Side-chain choices for a minibinder against a putative restriction endonuclease domain-containing protein from Cytophagales

Target sequence: MTSEEFYTFCQDNPTYKFERDPDGRIFVMPNTGGKTGIRNSKLNLRVGIWNEQTNAGEVFDSSTAFDLPDGSTRSPDVAWVSRERWDALTEQQQEKFPPVCPDFVIELLRADVRSPSDSLSVTKKKMTDVWIKNGCRLAWLIDPKSQTTHIFRANGEIQIIEGFDKSLSGETVLPGFTLTL

Starting binder sequence: LKEQIARLEKILEQVENGEIKDLQATIDRLQRILNEVRGVISDSEFGEQLLDLMRDILRDSPGSEVARQQILALQKAFSSLLLWELRKILAAQ

Here is the predicted structure of the unmutated complex.
């Protein structure tokens, strides 16, 4: 299935969210529980407030999928694209699945890991093999069950922060952004 | 392949018109079609994922109108995907 065919399929089937891997294989995404929805909403709000104050780019919630350089289509829980990279897209590209890898993403691990696609080990691999490899500069995997955050950097570094009482930094990617979960 | 396309078109029409009365019977019809075309399509794993999700919802919430609508949405997604791929294969004959 091509990117355009996949976009049409998603628009025709709005009840569920789908992703596409580089081979064009399609996956159905699990429904979000209420607690996960609250956490996603708060994460988007915090990044959104920073971005509105700085006008540094655009922020996207989990309803947006991106057409990545490897030919996959992925929908992170939170995404941020720099102003320069967003404005370089045509209006048509901005209207559909943007053909850009976000500069920053957050993936929120679900508390009830029933789907193999939502396990910690699978999601850690996704952070490296999907997000970082496609050009994401900073990626956070947040695990509420263990209260840990895994920080993935463009240089291949992975840092683990134990405890939600610690401050997380947007570093050079989101300058001046800090978050305590 | 034309026979399987016709059967999927009928199921999709019935789903869209609110004519599906037996959700389990329709899951079984879709499973049989998937089994018949498994050797020629590339999306058989996705088709199985959708069928398994339909079965899980039906088992967890029998008689629920919310569950019914969720399953019908999956039957629509399943049928439209297989129709797309089978029509593409047939056209490339």
């Amino acid at each position: 299935m091509t990117s355009e065919e996949f976009y049409t399929f998603c628009q025709d089937n709005p009840t569920y969210k789908f992703e596409r891997d580089p081979d064009g294989r399609i996956f159905v995404m699990p429904n979000t529980g209420g607690k996960t929805g609250i956490r996603n909403s708060k994460l988007n709000l915090r990044v959104g407030i920073w971005n509105e104050q700085t006008n540094a780019g655009e922020v996207f919630d989990s309803s947006t999928a991106f057409d990545l350089p490897d030919g996959s289509t992925r929908s992170p829980d939170v995404a941020w694209v720099s102003r320069e990279r967003w404005d370089a897209l045509t209006e048509q590209q901005q209207e559909k699945f943007p053909p850009v890898c976000p500069d920053f993403v957050i993936e929120l691990l679900r508390a009830d890991v029933r789907s193999p696609s939502d396990s910690l080990s699978v999601t850690k691999k996704k952070m490296t093999d999907v997000w970082i490899k496609n050009g994401c500069r900073l990626a956070w995997l947040i695990d509420p069950k263990s209260q840990t955050t895994h920080i993935f950097r463009a240089n291949g570094e992975i840092q683990i922060i134990e405890g939600f009482d610690k401050s997380l930094s947007g570093e050079t990617v989101l300058p001046g952004f800090t978050l305590t979960l | 392949l034309k026979e399987q396309i016709a059967r999927l078109e009928k199921i999709l029409e019935q789903v869209e018109n609110g004519e599906i009365k037996d959700l389990q019977a329709t899951i079984d019809r879709l499973q049989r079609i998937l089994n018949e075309v498994r050797g020629v399509i590339s999306d058989s794993e996705f088709g199985e994922q959708l069928l398994d999700l339909m079965r899980d919802i039906l088992r967890d919430s029998p008689g629920s109108e919310v569950a019914r609508q969720q399953i019908l949405a999956l039957q629509k997604a399943f049928s439209s995907l297989l129709l797309w791929e089978l029509r593409k294969i047939l056209a490339a004959q």

The site combines a hydrophobic patch of the target (Phe9, Phe18 and the strand residues Ile26, Phe27 and Val28) with a more polar stretch that includes Glu5, Asp12, Asn13, Thr15 and Tyr16. Helix 3 of the 93-residue binder meets the patch, and helix 4 meets the polar stretch.

All structures and binding effects here are computed, not measured in a laboratory. Each variant is made from the template, the best design so far, and compared with it. Edits always refer to the binder.

How would binding to the target shift if the binder took on W84K+K88H?

Prediction: It would likely weaken sharply. In helix 4, binder Trp84 rests against target Met1 and Glu5 and hydrogen-bonds to Glu5, while Lys88 forms a salt bridge with the same glutamate. The variant cannot be placed reliably on the target. A lysine at 84 probably cannot replace the broad indole ring, and a mostly neutral histidine is a poor salt-bridge partner.

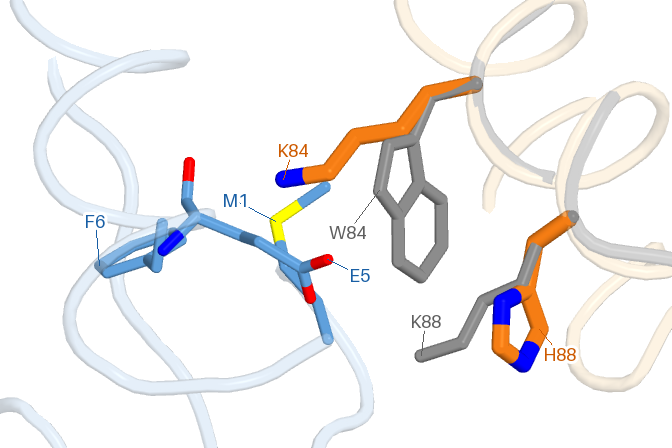
W84K+K88H laid onto the template's pose near target Met1, Glu5 and Phe6, with old side chains gray, new ones orange and target residues blue. These views use one predicted model apiece and draw its polar contacts as dashes; the description keeps to bonds found in a majority of the models.

How does Q49I+K76Q change binding?

Prediction: It erodes binding severely, leaving no dependable bound arrangement. Binder Gln49 and Lys76 hydrogen-bond to the target backbone at Val28 and Asp12, respectively. Isoleucine has no polar group for such a bond, and glutamine lacks lysine's reach and charge, so either edit could be responsible.

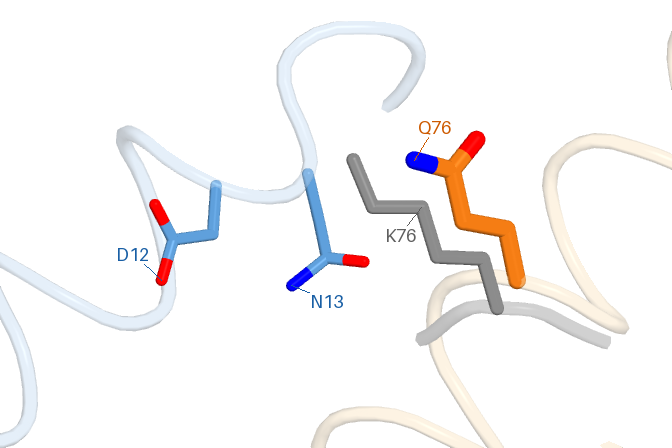
K76Q beside target Asp12 and Asn13.

Does D43N+F46Y impair binding?

Prediction: Yes, greatly. Binder Asp43, in a loop, only grazes target Gly24, Arg25 and Ile26, but Phe46 in helix 3 nestles among target Phe9, Phe18, Ile26, Phe27 and Val28. The variant's position on the target is uncertain. Burying a tyrosine hydroxyl in that oily patch is a plausible cost, although the two edits are not separated.

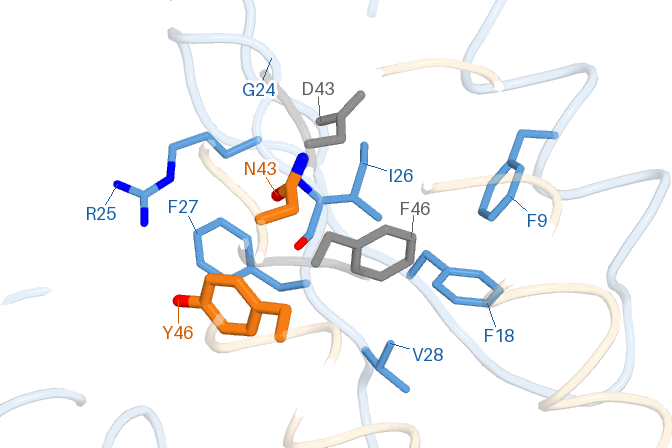
D43N+F46Y with target Phe9, Phe18 and Gly24 through Val28.

With L82F, is binding tightened or loosened?

Prediction: Tightened considerably, by the look of it. Neither leucine nor the larger phenylalanine at this helix 4 position keeps a lasting contact with the target, so the contacts do not explain the gain. An effect on the binder's own packing is one possibility. L82F is carried forward in the template.

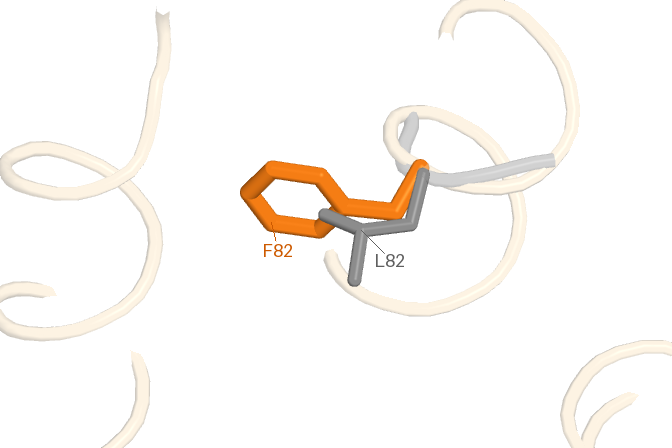
L82F, with no target residue near enough to draw.

What is the binding outcome of Q49V+S80L?

Prediction: A large reduction, with no well-defined complex. Binder Gln49 hydrogen-bonds to the backbone of target Val28, and binder Ser80 to target Asn13. Both replacements are pure hydrocarbon side chains, which may leave those target groups without partners.

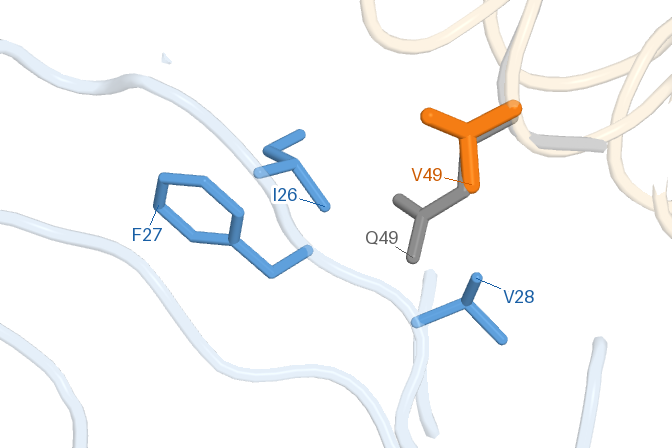
Q49V laid onto the template's pose beside target Ile26, Phe27 and Val28.

Is binding worse or better with L53A?

Prediction: Much worse. Binder Leu53 in helix 3 leans on target Val28, and with alanine there the binder finds no clear seat. This single edit suggests that a methyl group is too short to maintain the hydrophobic cover over the valine.

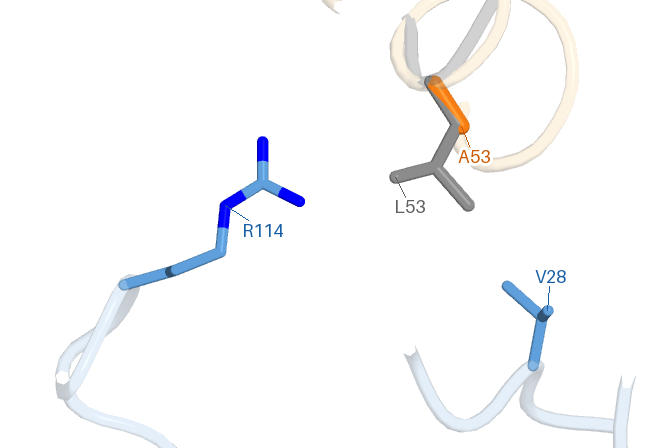
L53A laid onto the template's pose near target Val28 and Arg114.

How would binding shift if the binder took on F46G+L74F?

Prediction: It would likely weaken a great deal, and no trustworthy placement emerges. Glycine removes the ring of binder Phe46 from the hydrophobic patch and tends to destabilize helices. In helix 4, binder Leu74 lies against target Tyr16, where a bulkier side chain may fit less well. The share of each edit is unknown.

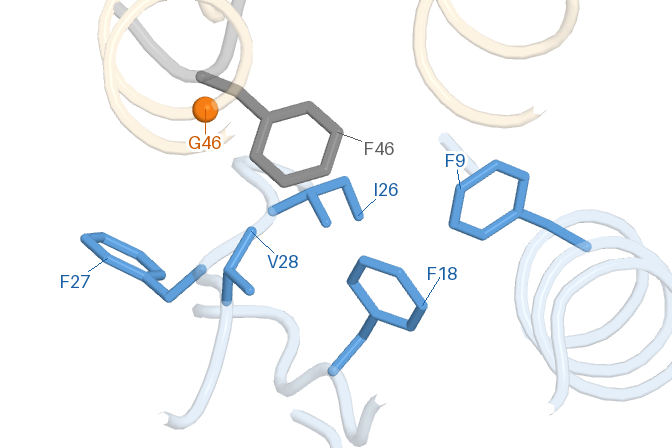
F46G among target Phe9, Phe18, Ile26, Phe27 and Val28.

What does Q49V+K76Y do to binding?

Prediction: It erodes binding heavily, and the docking becomes uncertain. Valine cannot make binder Gln49's hydrogen bond to the backbone of target Val28. Tyrosine can donate a hydrogen bond, but its rigid ring may not reach the backbone of target Asp12 as the flexible Lys76 does.

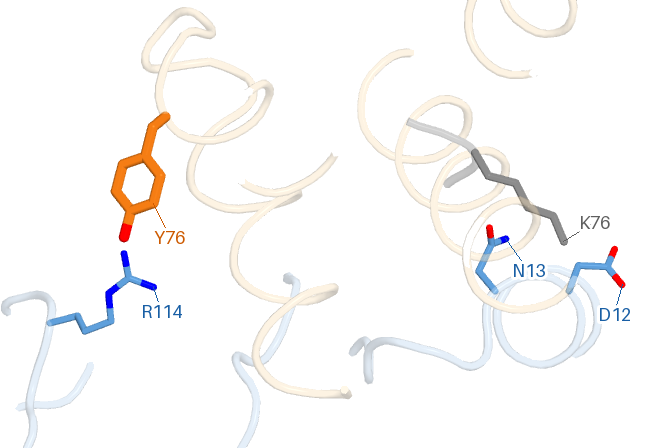
K76Y laid onto the template's pose near target Asp12, Asn13 and Arg114.

Does L74R impair binding?

Prediction: Yes, severely. Binder Leu74 offers a compact nonpolar surface to the ring of target Tyr16, whereas the arginine variant has no settled binding mode. A long, charged side chain probably suits this spot poorly in both shape and polarity.

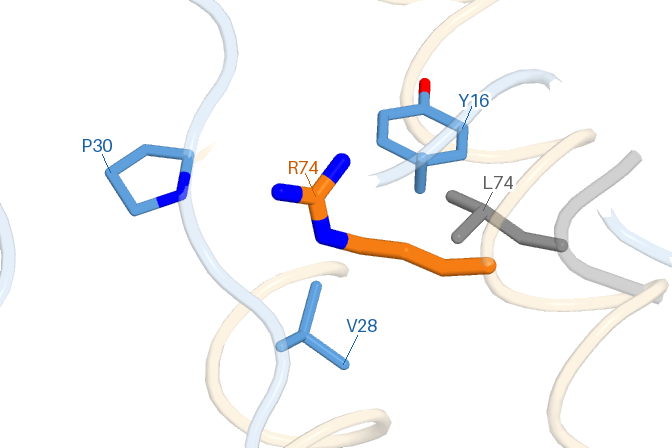
L74R with target Tyr16, Val28 and Pro30.

With L53W+I57S, is binding tightened or loosened?

Prediction: Loosened markedly, it seems, with no reliable fit to the target. In helix 3, binder Leu53 covers target Val28, and binder Ile57 brushes target Tyr16. Tryptophan may crowd the valine, while serine gives up nonpolar surface. Together with L53A, this hints that position 53 needs a medium-sized side chain, though I57S clouds the comparison.

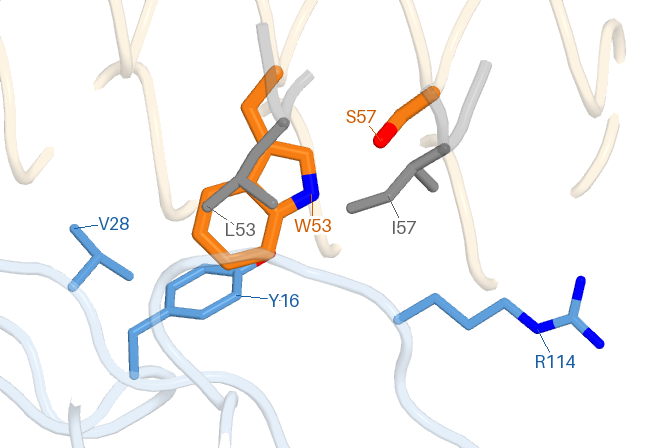
L53W+I57S near target Tyr16, Val28 and Arg114.

What is the binding outcome of L74M?

Prediction: A large reduction. Methionine is nonpolar and close to leucine in size, yet putting it opposite target Tyr16 leaves the complex poorly defined. Since arginine also fares badly, the likely requirement at binder position 74 is leucine's branched shape, beyond hydrophobicity alone.

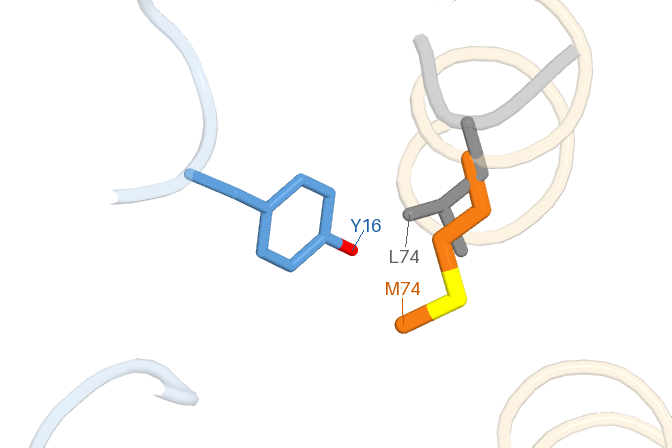
L74M beside target Tyr16.

Is binding worse or better with L50I+A77G?

Prediction: Far worse, with no convincing bound structure. Binder Leu50 touches target Val28. Binder Ala77 fits against target Phe9 and Asn13, and its backbone hydrogen-bonds to Asn13. Glycine removes the methyl group and may loosen helix 4, while isoleucine moves the branch point at 50. Either could matter.

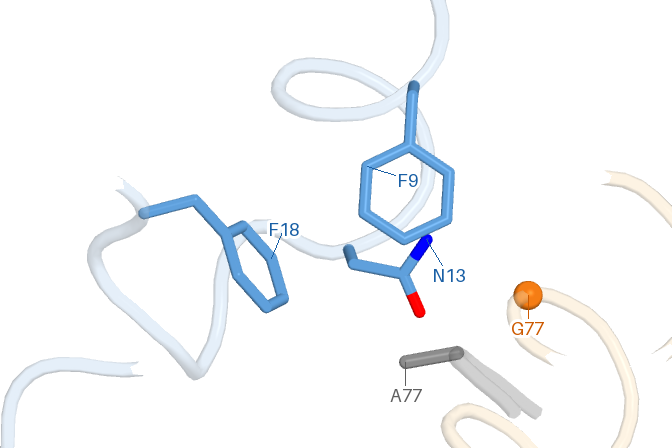
A77G with target Phe9, Asn13 and Phe18.

How would binding shift if the binder took on Q49M+A77I?

Prediction: It would probably fall steeply, and the binder's placement is in doubt. Methionine keeps roughly the length of binder Gln49 but lacks the amide that bonds to the backbone of target Val28. Isoleucine at 77 may be too large for the close approach to target Phe9 and Asn13.

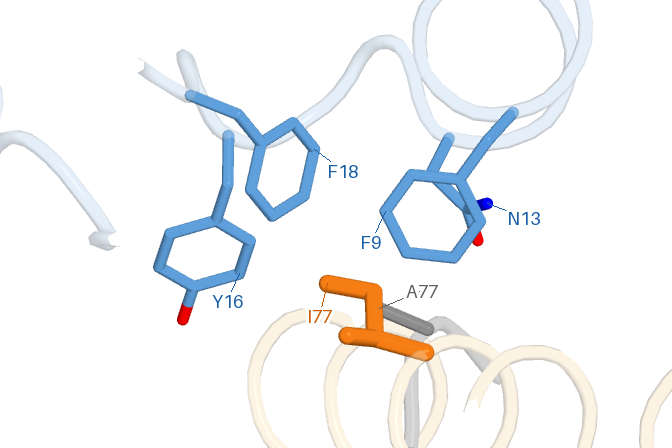
A77I with target Phe9, Asn13, Tyr16 and Phe18.

How does Q70L+A77T change binding?

Prediction: It erodes binding badly, leaving no clear docking geometry. Binder Gln70 only skims target Tyr16 and Asn31, so suspicion falls more on the closely packed Ala77. Even threonine's modest branch might push helix 4 away from target Asn13, but the pairing prevents a firm assignment.

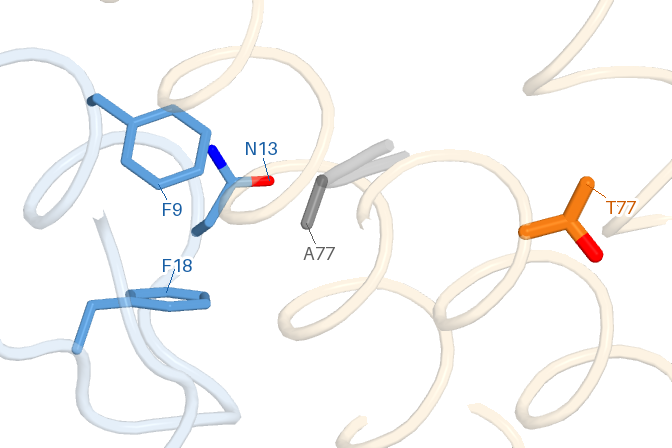
A77T laid onto the template's pose beside target Phe9, Asn13 and Phe18.

Does L74P+L81E impair binding?

Prediction: Yes, drastically, and the variant cannot be positioned with confidence. Binder Leu74 and Leu81 meet the rings of target Tyr16 and Phe9, respectively. Proline is likely to distort helix 4, and glutamate brings a charge to a hydrophobic contact.

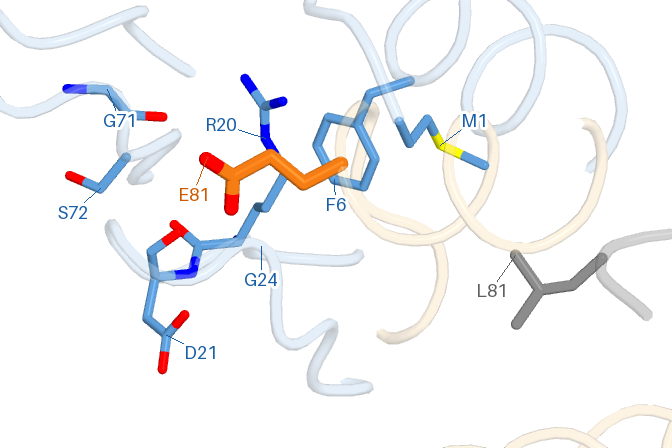
L81E laid onto the template's pose, with target residues including Met1, Phe6, Arg20 and Asp21.

With D43F+L50V, is binding tightened or loosened?

Prediction: Tightened, by the look of it. Where binder Asp43 hardly reaches the target strand, Phe43 packs against target Ile26, and the smaller Val50 retains the contact with target Val28. Elsewhere, binder Ala77 gains target Phe18, binder Phe46 loses target Phe9 and Val28, and binder Trp84 loses its hydrogen bond to target Glu5. The new nonpolar contacts plausibly outweigh these losses, although neither edit is tested alone. Both join L82F in the template.

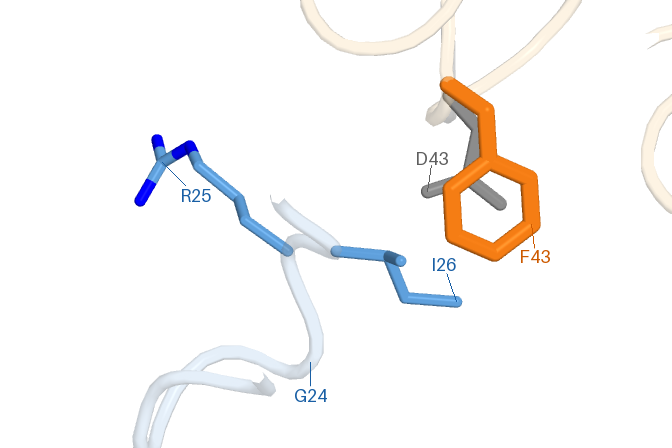
D43F beside target Gly24, Arg25 and Ile26.

What is the binding outcome of Q49R+L74F?

Prediction: A large reduction. Binder Arg49 gives up glutamine's hydrogen bond and packing at target Val28 and merely grazes target Ser115. Binder Val50 also loses Val28, and Phe46 loses target Phe27. Helix 4 gains contacts: Phe74 reaches target Val28 as well as Tyr16, Gln70 settles against Tyr16, and Trp84 regains its bond to Glu5. These additions apparently fail to make up for the disturbed fit of helix 3 along the strand.

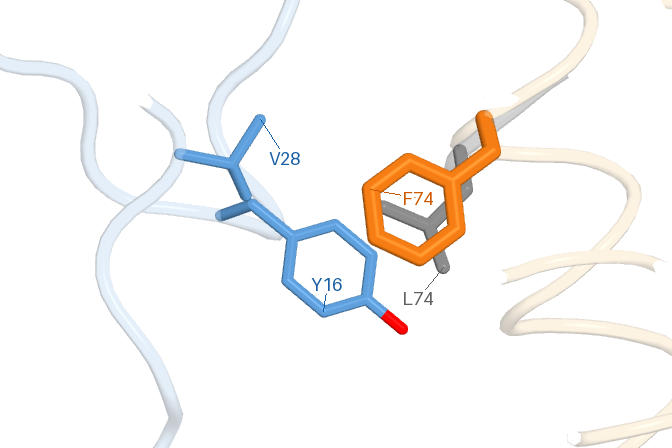
L74F with target Tyr16 and Val28.

Is binding worse or better with L23F?

Prediction: Neither; it is about the same. Binder position 23 lies in helix 2, where neither leucine nor phenylalanine makes persistent contact with the target, consistent with little effect. The edit is not kept.

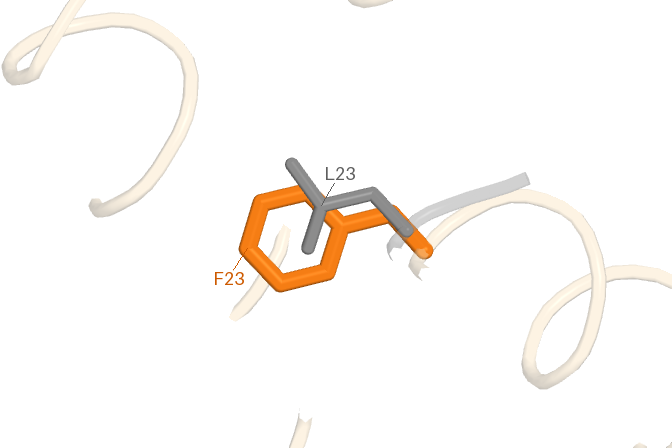
L23F, with no target residue close enough to show.

The best design overall is D43F+L50V+L82F, which has a confidently modelled interface and is predicted to bind far better than the start.

Final binder sequence: LKEQIARLEKILEQVENGEIKDLQATIDRLQRILNEVRGVISFSEFGEQVLDLMRDILRDSPGSEVARQQILALQKAFSSLFLWELRKILAAQ

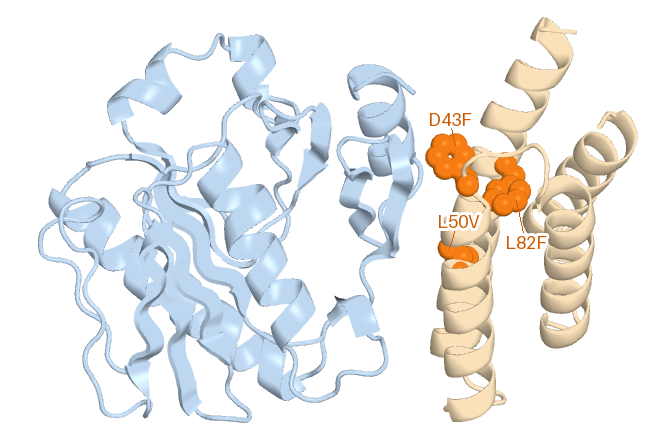
The whole final complex, with the target pale blue, the binder pale orange and side chains that differ from the start as orange spheres.

Along the target's strand, the predictions favor nonpolar cover with a polar anchor. Binder Phe43 and Phe46 meet target Ile26, with Phe46 also reaching Phe18 and Phe27. Binder Val50 and Leu53 cover target Val28, while binder Gln49 hydrogen-bonds to its backbone. Farther along helix 3, Asp60 forms a salt bridge with target Arg114, though binder Arg59 puts a like charge nearby; neither position is tested.

On helix 4, the predictions favor leucine at 74 against target Tyr16, a small alanine at 77 against target Asn13 and Phe18, leucine at 81 against target Phe9 and Ile26, and tryptophan at 84 over target Met1 and Glu5. They also favor lysine at 76 for the backbone of target Asp12, and phenylalanine at 82 despite its lack of steady contact.

The clearest edits to avoid, because each is tested alone, are L53A, L74R and L74M. Paired edits also argue, less directly, against replacing Gln49 or Phe46, resizing Ala77, removing the polar contacts of helix 4, or putting proline or charge into its nonpolar face.